Mutating a minibinder against a Bacillus YopX family protein

The target is a YopX family protein from Bacillus.

Target sequence: MHATYRVWNGEKMYYWNDNGLSLTIKNDGSWLLWEDRNKIHIVASSDDGKSVLMWGSGVTDAAGRLFYDGSLFKAPVDINNHRHGNWAIHEVVYKNGTWVAQYVVSETGVVLPRGYVARELISYFDQESGDIVFEDGCLTADKTSAEIVGNIYEDYNRLVDGCREV

Starting binder sequence: GTEIEKFNLTEKQWYDLTPIILDEIIIENGGDPDDEEDIEKAEELIEEMFEDNKDDEGRATYDLEVPQ

Predicted starting complex, target first:
């Protein structure tokens, strides 16, 4: 059993399942990410002023890609009432004890202010009833309208600029 | 305090923003976001806001409240 995470160190994204990684979490909440490649060394830490630890949400898309804190995904805006076909880029955020999606940018390049919450992340997996549907302990993309397109550290500018060019 | 984000939007962007803000507009006007009649009224109001705020260049300003 293992926790799912990724770490942005300012240059590179490290995933929990990359070869040779180990994560030390101390009881004061600080952390160190080690990489054992040729020799063991620290590649990121809570105290280096630039690195970010991002937990996995436990939710995956159809391709088996996990939604992490800071994941960017494309989804229809009005997934519950189906009145409009518009889509937006959303950001996954852990907020007030739950995973939520916040709006980032509309399909035509309107950038939303940070903190503009759309809905709970799991809402994107129950299109017809408004109830959460689980199969074998996880949600499947067959019932999701959400498409992971990147993350806020590697893809934000490309995705926003792409919307504005349309 | 409440912060206001000001958008200066083309017609396409305005109607792209509509579904994002629709529920807030409905609730602010005392409506029920699940009531079809209240939805239609809000969509009509958003259209009137566009036409009333449209400048000579065909763009309109929208003021969005930003949570602190």
């Amino acid at each position: 059993m293992h926790a799912t995470y990724r770490v942005w160190n300012g240059e590179k994204m490290y995933y929990w399942n990359d070869n040779g990684l180990s994560l030390t979490i101390k009881n004061d909440g600080s952390w160190l990410l080690w990489e054992d490649r040729n020799k063991i060394h620290i590649v990121a830490s809570s105290d280096d002023g630039k690195s970010v630890l991002m937990w996995g949400s436990g939710v995956t898309d159809a391709a088996g890609r996990l939604f992490y804190d800071g994941s960017l995904f494309k989804a229809p805006v009005d997934i519950n009432n189906h009145r409009h076909g518009n889509w937006a880029i959303h950001e996954v955020v852990y907020k007030n004890g739950t995973w939520v999606a916040q709006y980032v940018v509309s399909e035509t390049g309107v950038v939303l202010p940070r903190g503009y919450v759309a809905r709970e992340l799991i809402s994107y997996f129950d299109q017809e009833s408004g109830d959460i549907v689980f199969e074998d302990g996880c949600l499947t993309a067959d019932k999701t309208s959400a498409e992971i397109v990147g993350n806020i550290y590697e893809d934000y500018n490309r995705l926003v600029d792409g919307c504005r060019e349309v | 305090g409440t912060e206001i984000e000001k958008f200066n939007l083309t017609e396409k962007q305005w109607y792209d923003l509509t579904p994002i803000i629709l529920d807030e507009i409905i609730i602010e006007n005392g409506g029920d976001p699940d009531d079809e009649e209240d939805i239609e009224k809000a969509e009509e109001l958003i259209e009137e806001m566009f036409e009333d705020n449209k400048d000579d260049e065909g763009r309109a300003t929208y003021d969005l409240e930003v949570p602190q």

All structures and effects on binding described here are computed predictions, not measurements.

Step 1. How does the L9Q variant fare against the target compared with the starting design? Prediction: It fares far worse, and the start remains the running best. Leu9, in the binder's first strand, rests against the target's Val110, whereas the glutamine variant cannot be placed on the target with confidence. A polar amide is probably a poor substitute for leucine beside the hydrocarbon side chain of a valine.

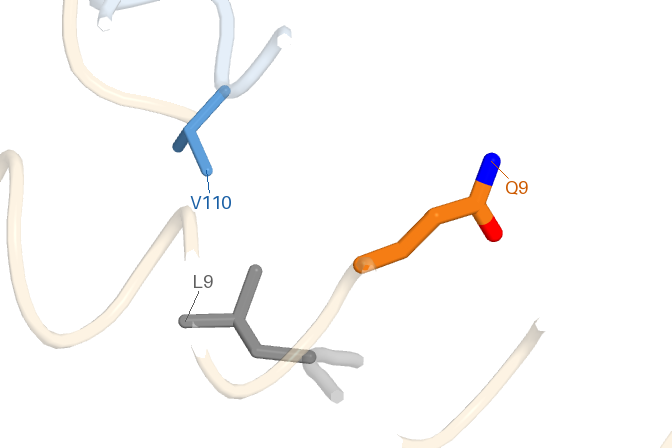
L9Q beside target Val110, with the variant overlaid on the earlier design's pose, the old side chain in gray, the new one in orange and the target in blue. Only one of the repeated predictions is pictured each time, with dashes for its possible hydrogen bonds; the description keeps to bonds found in a majority of the models.

Step 2. How does Y15N+L22D compare with the running best in affinity? Prediction: It falls short and is dropped. In the binder's first helix, Tyr15 only grazes target Asn86, and Leu22 has no lasting contact. The variant has no reliable binding pose, which such sparse contacts do not explain. Asparagine and aspartate both favor helices less and may unsettle the fold.

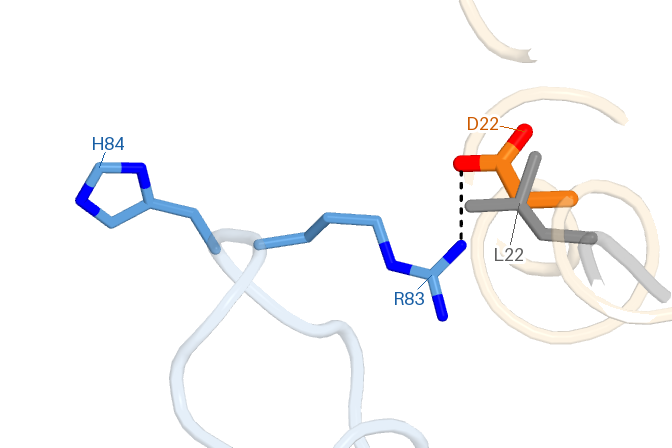
L22D, shown with target Arg83 and His84.

Step 3. Is the E36D variant expected to keep, gain or lose binding? Prediction: It is likely to keep it, and the running best is unchanged. Glu36, in the binder's second helix, forms a salt bridge with target Arg83. Aspartate has the same charge but is one carbon shorter and hardly reaches the arginine, so this particular bridge appears dispensable.

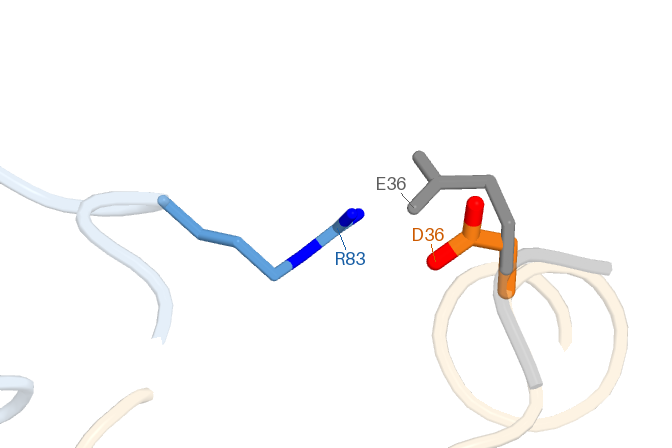
E36D beside target Arg83.

Step 4. Does the binder bind the target better with Q13S+L64F? Prediction: No, worse, and neither mutation is kept. Gln13 in the binder's first helix lies against target Val110, while Leu64 in its second strand meets target Pro113 and Tyr116. The variant's placement is uncertain. Serine may be too short, or phenylalanine the wrong shape, but this step cannot separate the two.

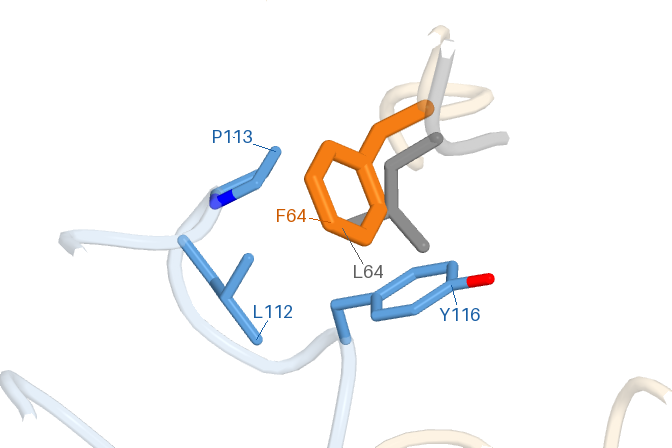
L64F with target Leu112, Pro113 and Tyr116.

Step 5. Does F7G+L64M+V66W reduce binding? Prediction: Yes, it reduces it greatly, so the running best stands. Three nonpolar contacts from the binder's strands change at once: Phe7 with target Val110, Leu64 with target Pro113 and Tyr116, and Val66 with that same proline. No dependable pose emerges. Glycine removes a side chain and tryptophan adds considerable bulk, so both a gap and crowding are plausible.

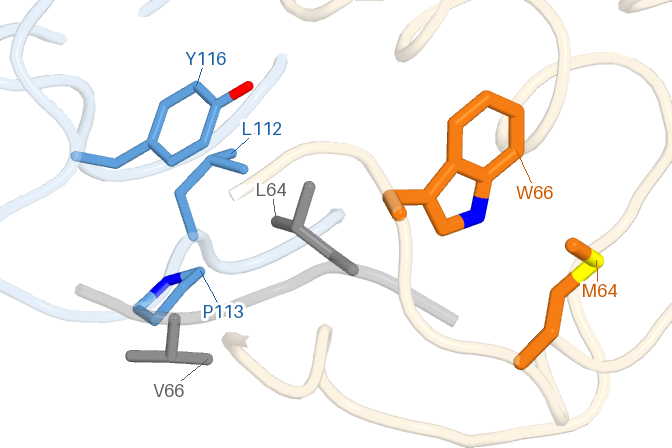
V66W and L64M, overlaid on the earlier design's pose, with target Leu112, Pro113 and Tyr116.

Step 6. Could I20L+E43L boost affinity for the target? Prediction: No, it likely reduces binding sharply and is discarded. Ile20, in the binder's first helix, nestles among target Val77, Tyr103, Leu112 and Tyr116. Glu43, in its second helix, makes a salt bridge to target Arg83 and a hydrogen bond to target His84. The variant cannot be positioned reliably. Leucine branches differently from isoleucine and cannot make glutamate's polar bonds, so either mutation could be responsible.

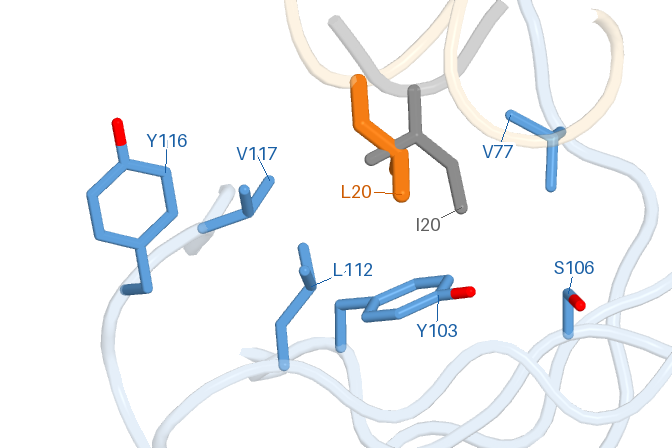
I20L among target Val77, Tyr103, Ser106, Leu112, Tyr116 and Val117.

Step 7. How does the Y15L variant fare compared with the running best? Prediction: It fares about equally and is not adopted. Binder Tyr15 merely brushes target Asn86, and leucine makes no persistent contact. The aromatic ring therefore seems unnecessary, at least when a residue well suited to a helix replaces it.

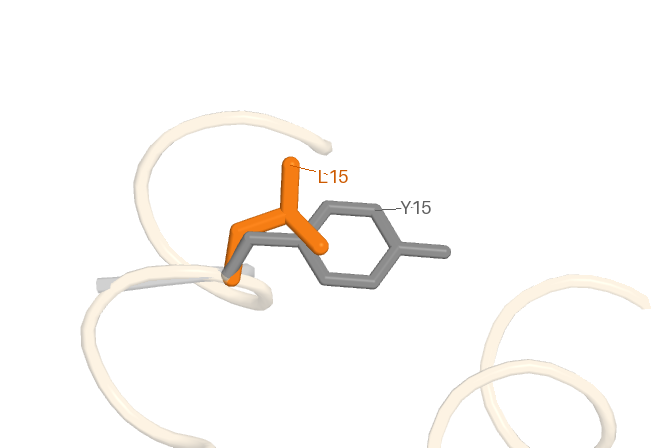
Y15L, with no target residue near enough to be drawn.

Step 8. How does the affinity of E65P compare with that of the running best? Prediction: The variant outperforms it and becomes the running best. Position 65, in the binder's second strand, only skims target Tyr116 as either glutamate or proline. Nearby, however, binder Pro67 gains contacts with target Gly115 and Tyr116. Proline restricts the backbone and may hold the end of the chain against this target loop.

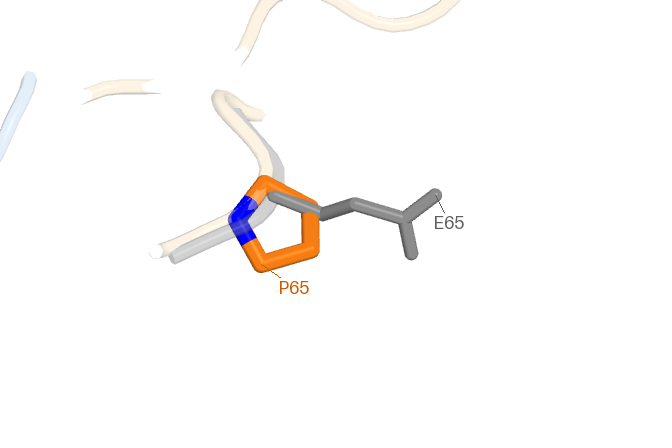
E65P, with no target residue close enough to appear.

Step 9. Is Q13F+V66M expected to keep, gain or lose binding? Prediction: It is likely to lose a great deal and is set aside. In the running best, binder Gln13 hydrogen-bonds to the backbone of target Thr108 and lies against both that residue and Val110, while binder Val66 touches target Pro113. The variant's pose is unresolved. Phenylalanine cannot supply that hydrogen bond, and the longer methionine may also fit poorly.

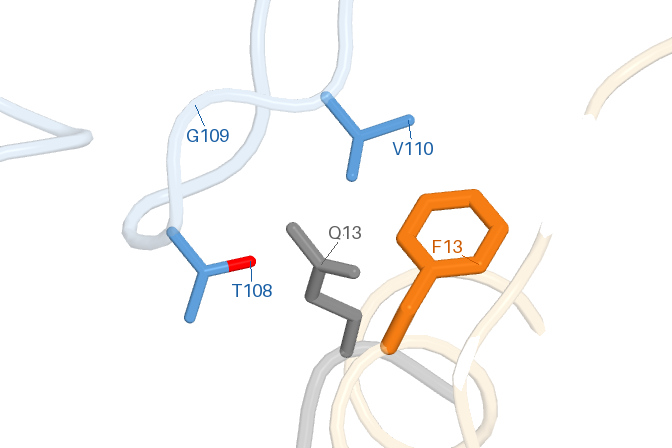
Q13F with target Thr108, Gly109 and Val110.

Step 10. Does the binder bind better with N8D? Prediction: No, worse, so Asn8 stays. Neither asparagine nor aspartate at this site in the binder's first strand keeps contact with the target, and binder Asp16 even gains a backbone hydrogen bond to target Asn86. The contacts do not explain the loss, though extra negative charge on an already acidic binder might contribute.

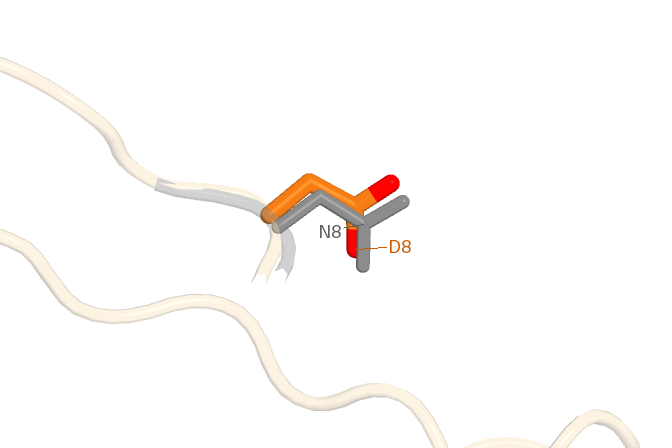
N8D, with no target residue within drawing distance.

Step 11. Does E3K+P19I reduce binding? Prediction: No, it increases it, and both mutations enter the running best. Position 3, in the binder's first strand, reverses charge without engaging the target. In its first helix, Pro19 touches target Val77 and His84, whereas Ile19 touches only the histidine. Binder Asp16, Leu17 and Ile21 gain contacts with target Ser106, Val110 and Tyr116, respectively, while binder Phe7 loses target Val111. Removing proline may let the helix settle better, but neither mutation is tested alone.

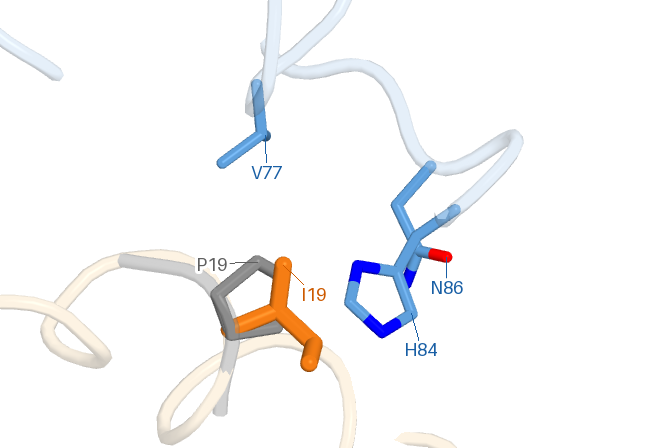
P19I with target Val77, His84 and Asn86.

Step 12. Could D16V strengthen binding? Prediction: No, binding likely stays level, and Asp16 is retained. This aspartate in the binder's first helix hydrogen-bonds to target Asn86, Ser106 and Thr108, but sits near the like charge of target Glu107. Valine simply leans on Asn86 and Thr108, and binder Leu17 and Ile20 lose touch with target Val110 and Leu112, respectively. Relief from charge repulsion may offset the lost bonds.

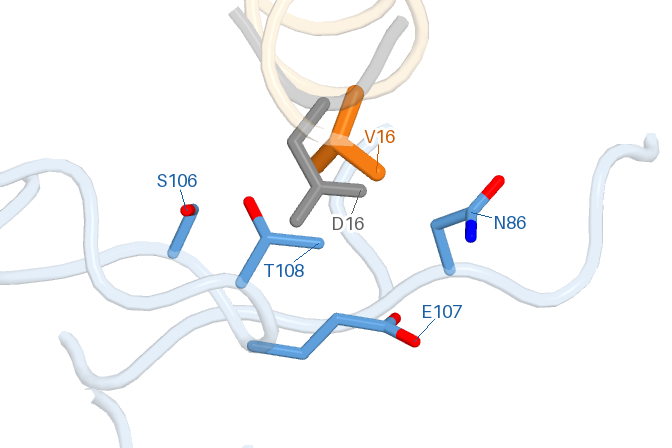
D16V with target Asn86, Ser106, Glu107 and Thr108.

Step 13. How does T18S+I21A+D52K fare compared with the running best? Prediction: It fares better, and all three mutations are carried forward. Binder positions 18 and 52, in the first and second helices, have no stable target contact before or after. Shortening binder Ile21 to alanine nearly removes its contact with target Tyr116, which binder Ile20 now meets while leaving target Leu112. Binder Ile19 gains target Asn86, binder Asp16 loses its hydrogen bond to target Ser106, and binder Leu17 leaves target Val110. A reseated helix or a less negative charge could help, but no single mutation can take the credit.

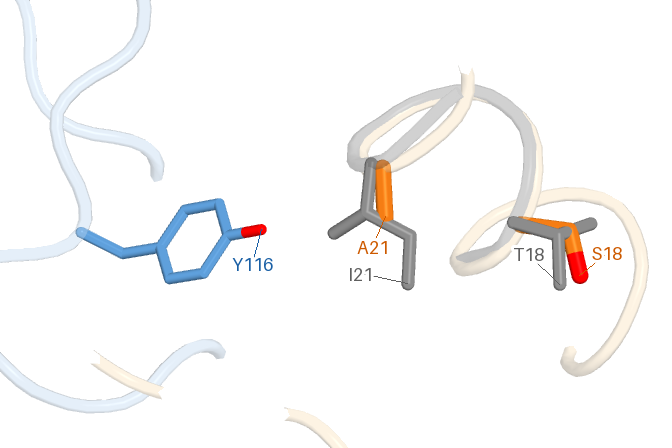
I21A and T18S with target Tyr116.

Step 14. How does L64F alone compare with the running best in affinity? Prediction: It falls short, and Leu64 stays. The binder's leucine covers target Pro113 and Tyr116, whereas phenylalanine trades the proline for target Leu112. Binder Glu24 gains a hydrogen bond to Tyr116, and binder Asp16 loses contact with target Ser106. The flat ring seems to suit this loop less well than leucine, which may also account for part of the loss in step 4.

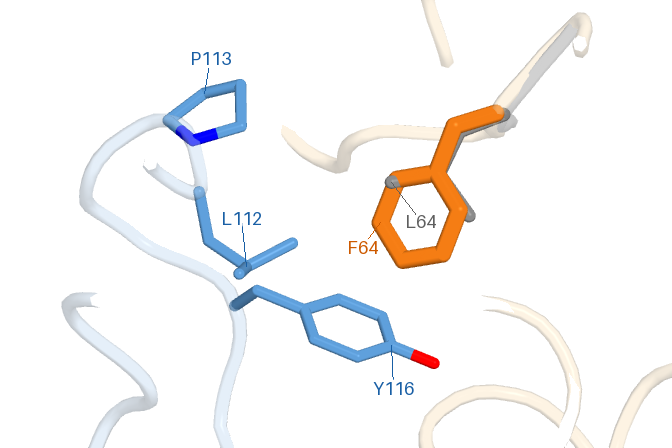
L64F beside target Leu112, Pro113 and Tyr116.

Step 15. Is E5M+I19D+E43Y expected to keep, gain or lose binding? Prediction: It is likely to lose binding and is not kept. Met5, in the binder's first strand, rests on target Pro113, which Glu5 scarcely reaches. Binder Asp19 hydrogen-bonds to target His84 and Asn86 but lacks isoleucine's contact with target Val77. Binder Tyr43 still bonds to His84 but cannot form glutamate's salt bridge with target Arg83. The new contacts apparently fail to repay those given up.

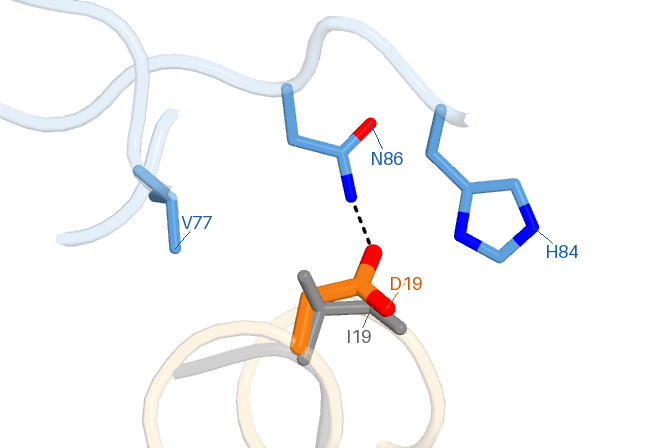
I19D with target Val77, His84 and Asn86.

Step 16. Does the binder bind better with E43F? Prediction: No, worse, so Glu43 remains. Phenylalanine lies against target His84, but glutamate's hydrogen bond to that residue and its salt bridge to target Arg83 are gone. Binder Ile39 also parts from Arg83, and binder Leu64 from target Pro113. This single mutation suggests that the acidic group matters here, consistent with the losses in steps 6 and 15.

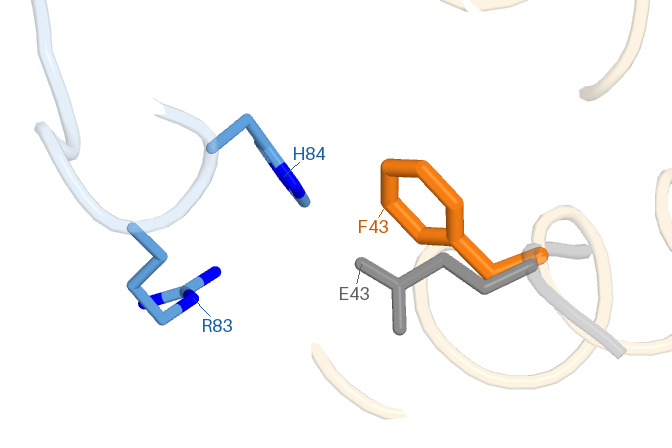
E43F with target Arg83 and His84.

Step 17. Does D16Q+E40Q reduce binding? Prediction: Yes, by a wide margin, and the running best stands. Binder Gln16 keeps a hydrogen bond to target Thr108 but leans on target Asn86 and Glu107 instead of Ser106 and Thr108. In the binder's second helix, Glu40 forms a salt bridge with target Arg83, whereas Gln40 holds no contact. Binder Lys12 gains Thr108, while binder Ile19 and Ile39 lose Asn86 and Arg83, respectively. Since position 16 tolerates valine, the lost bridge is a plausible cause, though Gln16 may carry its own cost.

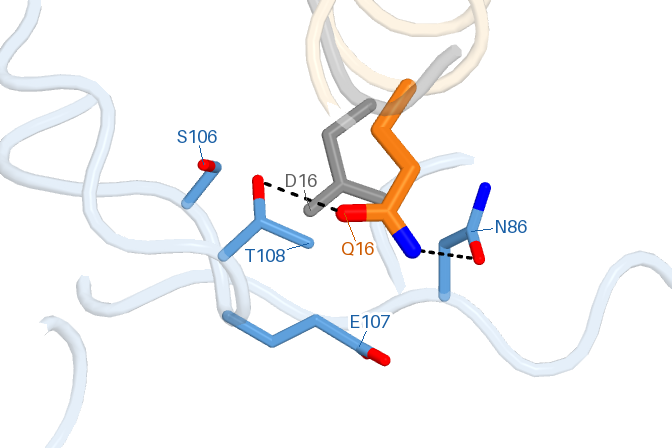
D16Q with target Asn86, Ser106, Glu107 and Thr108.

The best design overall comes from step 13 and carries E3K+T18S+P19I+I21A+D52K+E65P. It is predicted to bind far better than the start, and its interface is modelled with confidence.

Final binder sequence: GTKIEKFNLTEKQWYDLSIIALDEIIIENGGDPDDEEDIEKAEELIEEMFEKNKDDEGRATYDLPVPQ

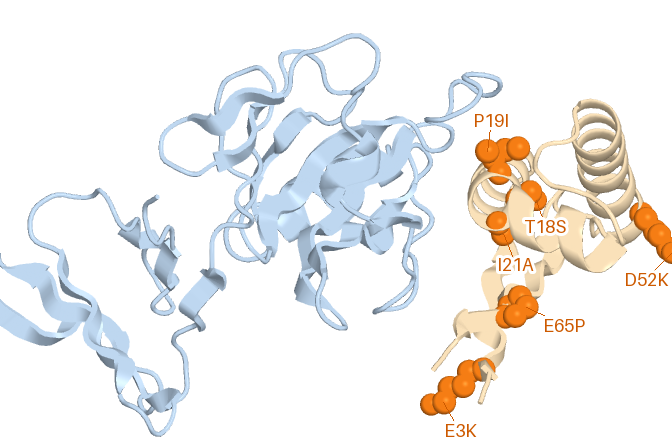
The final complex, with the target in pale blue, the binder in pale orange and the side chains that differ from the start as orange spheres.

What does this target want from a binder? The predictions favor nonpolar side chains of the appropriate shape on a site made mostly of loops. Binder Phe7 and Leu9 cover target Val110, and binder Leu64 and Val66 cover target Pro113 and Tyr116. Binder Ile19 meets target Val77, His84 and Asn86, while binder Ile20 meets target Val77, Tyr103 and Tyr116.

They also favor acidic side chains facing target Arg83, most clearly binder Glu43 and possibly Glu40, with Ile39 alongside. Binder Gln13 and Asp16 hydrogen-bond to target Thr108, although valine serves about as well at 16. Proline at binder position 65 helps, apparently indirectly, and the other two improvements each include a change from an acid to lysine outside the contact surface, whose separate effect is unknown.

On the binder, the predictions argue against glutamine at 9, aspartate at 8, and phenylalanine at 43 or 64. With less certainty, because the mutations come in groups, they also discourage removing the Phe7 side chain, replacing Gln13 or Ile20, enlarging Val66, placing an acid at 19 or 22, and neutralizing Glu40.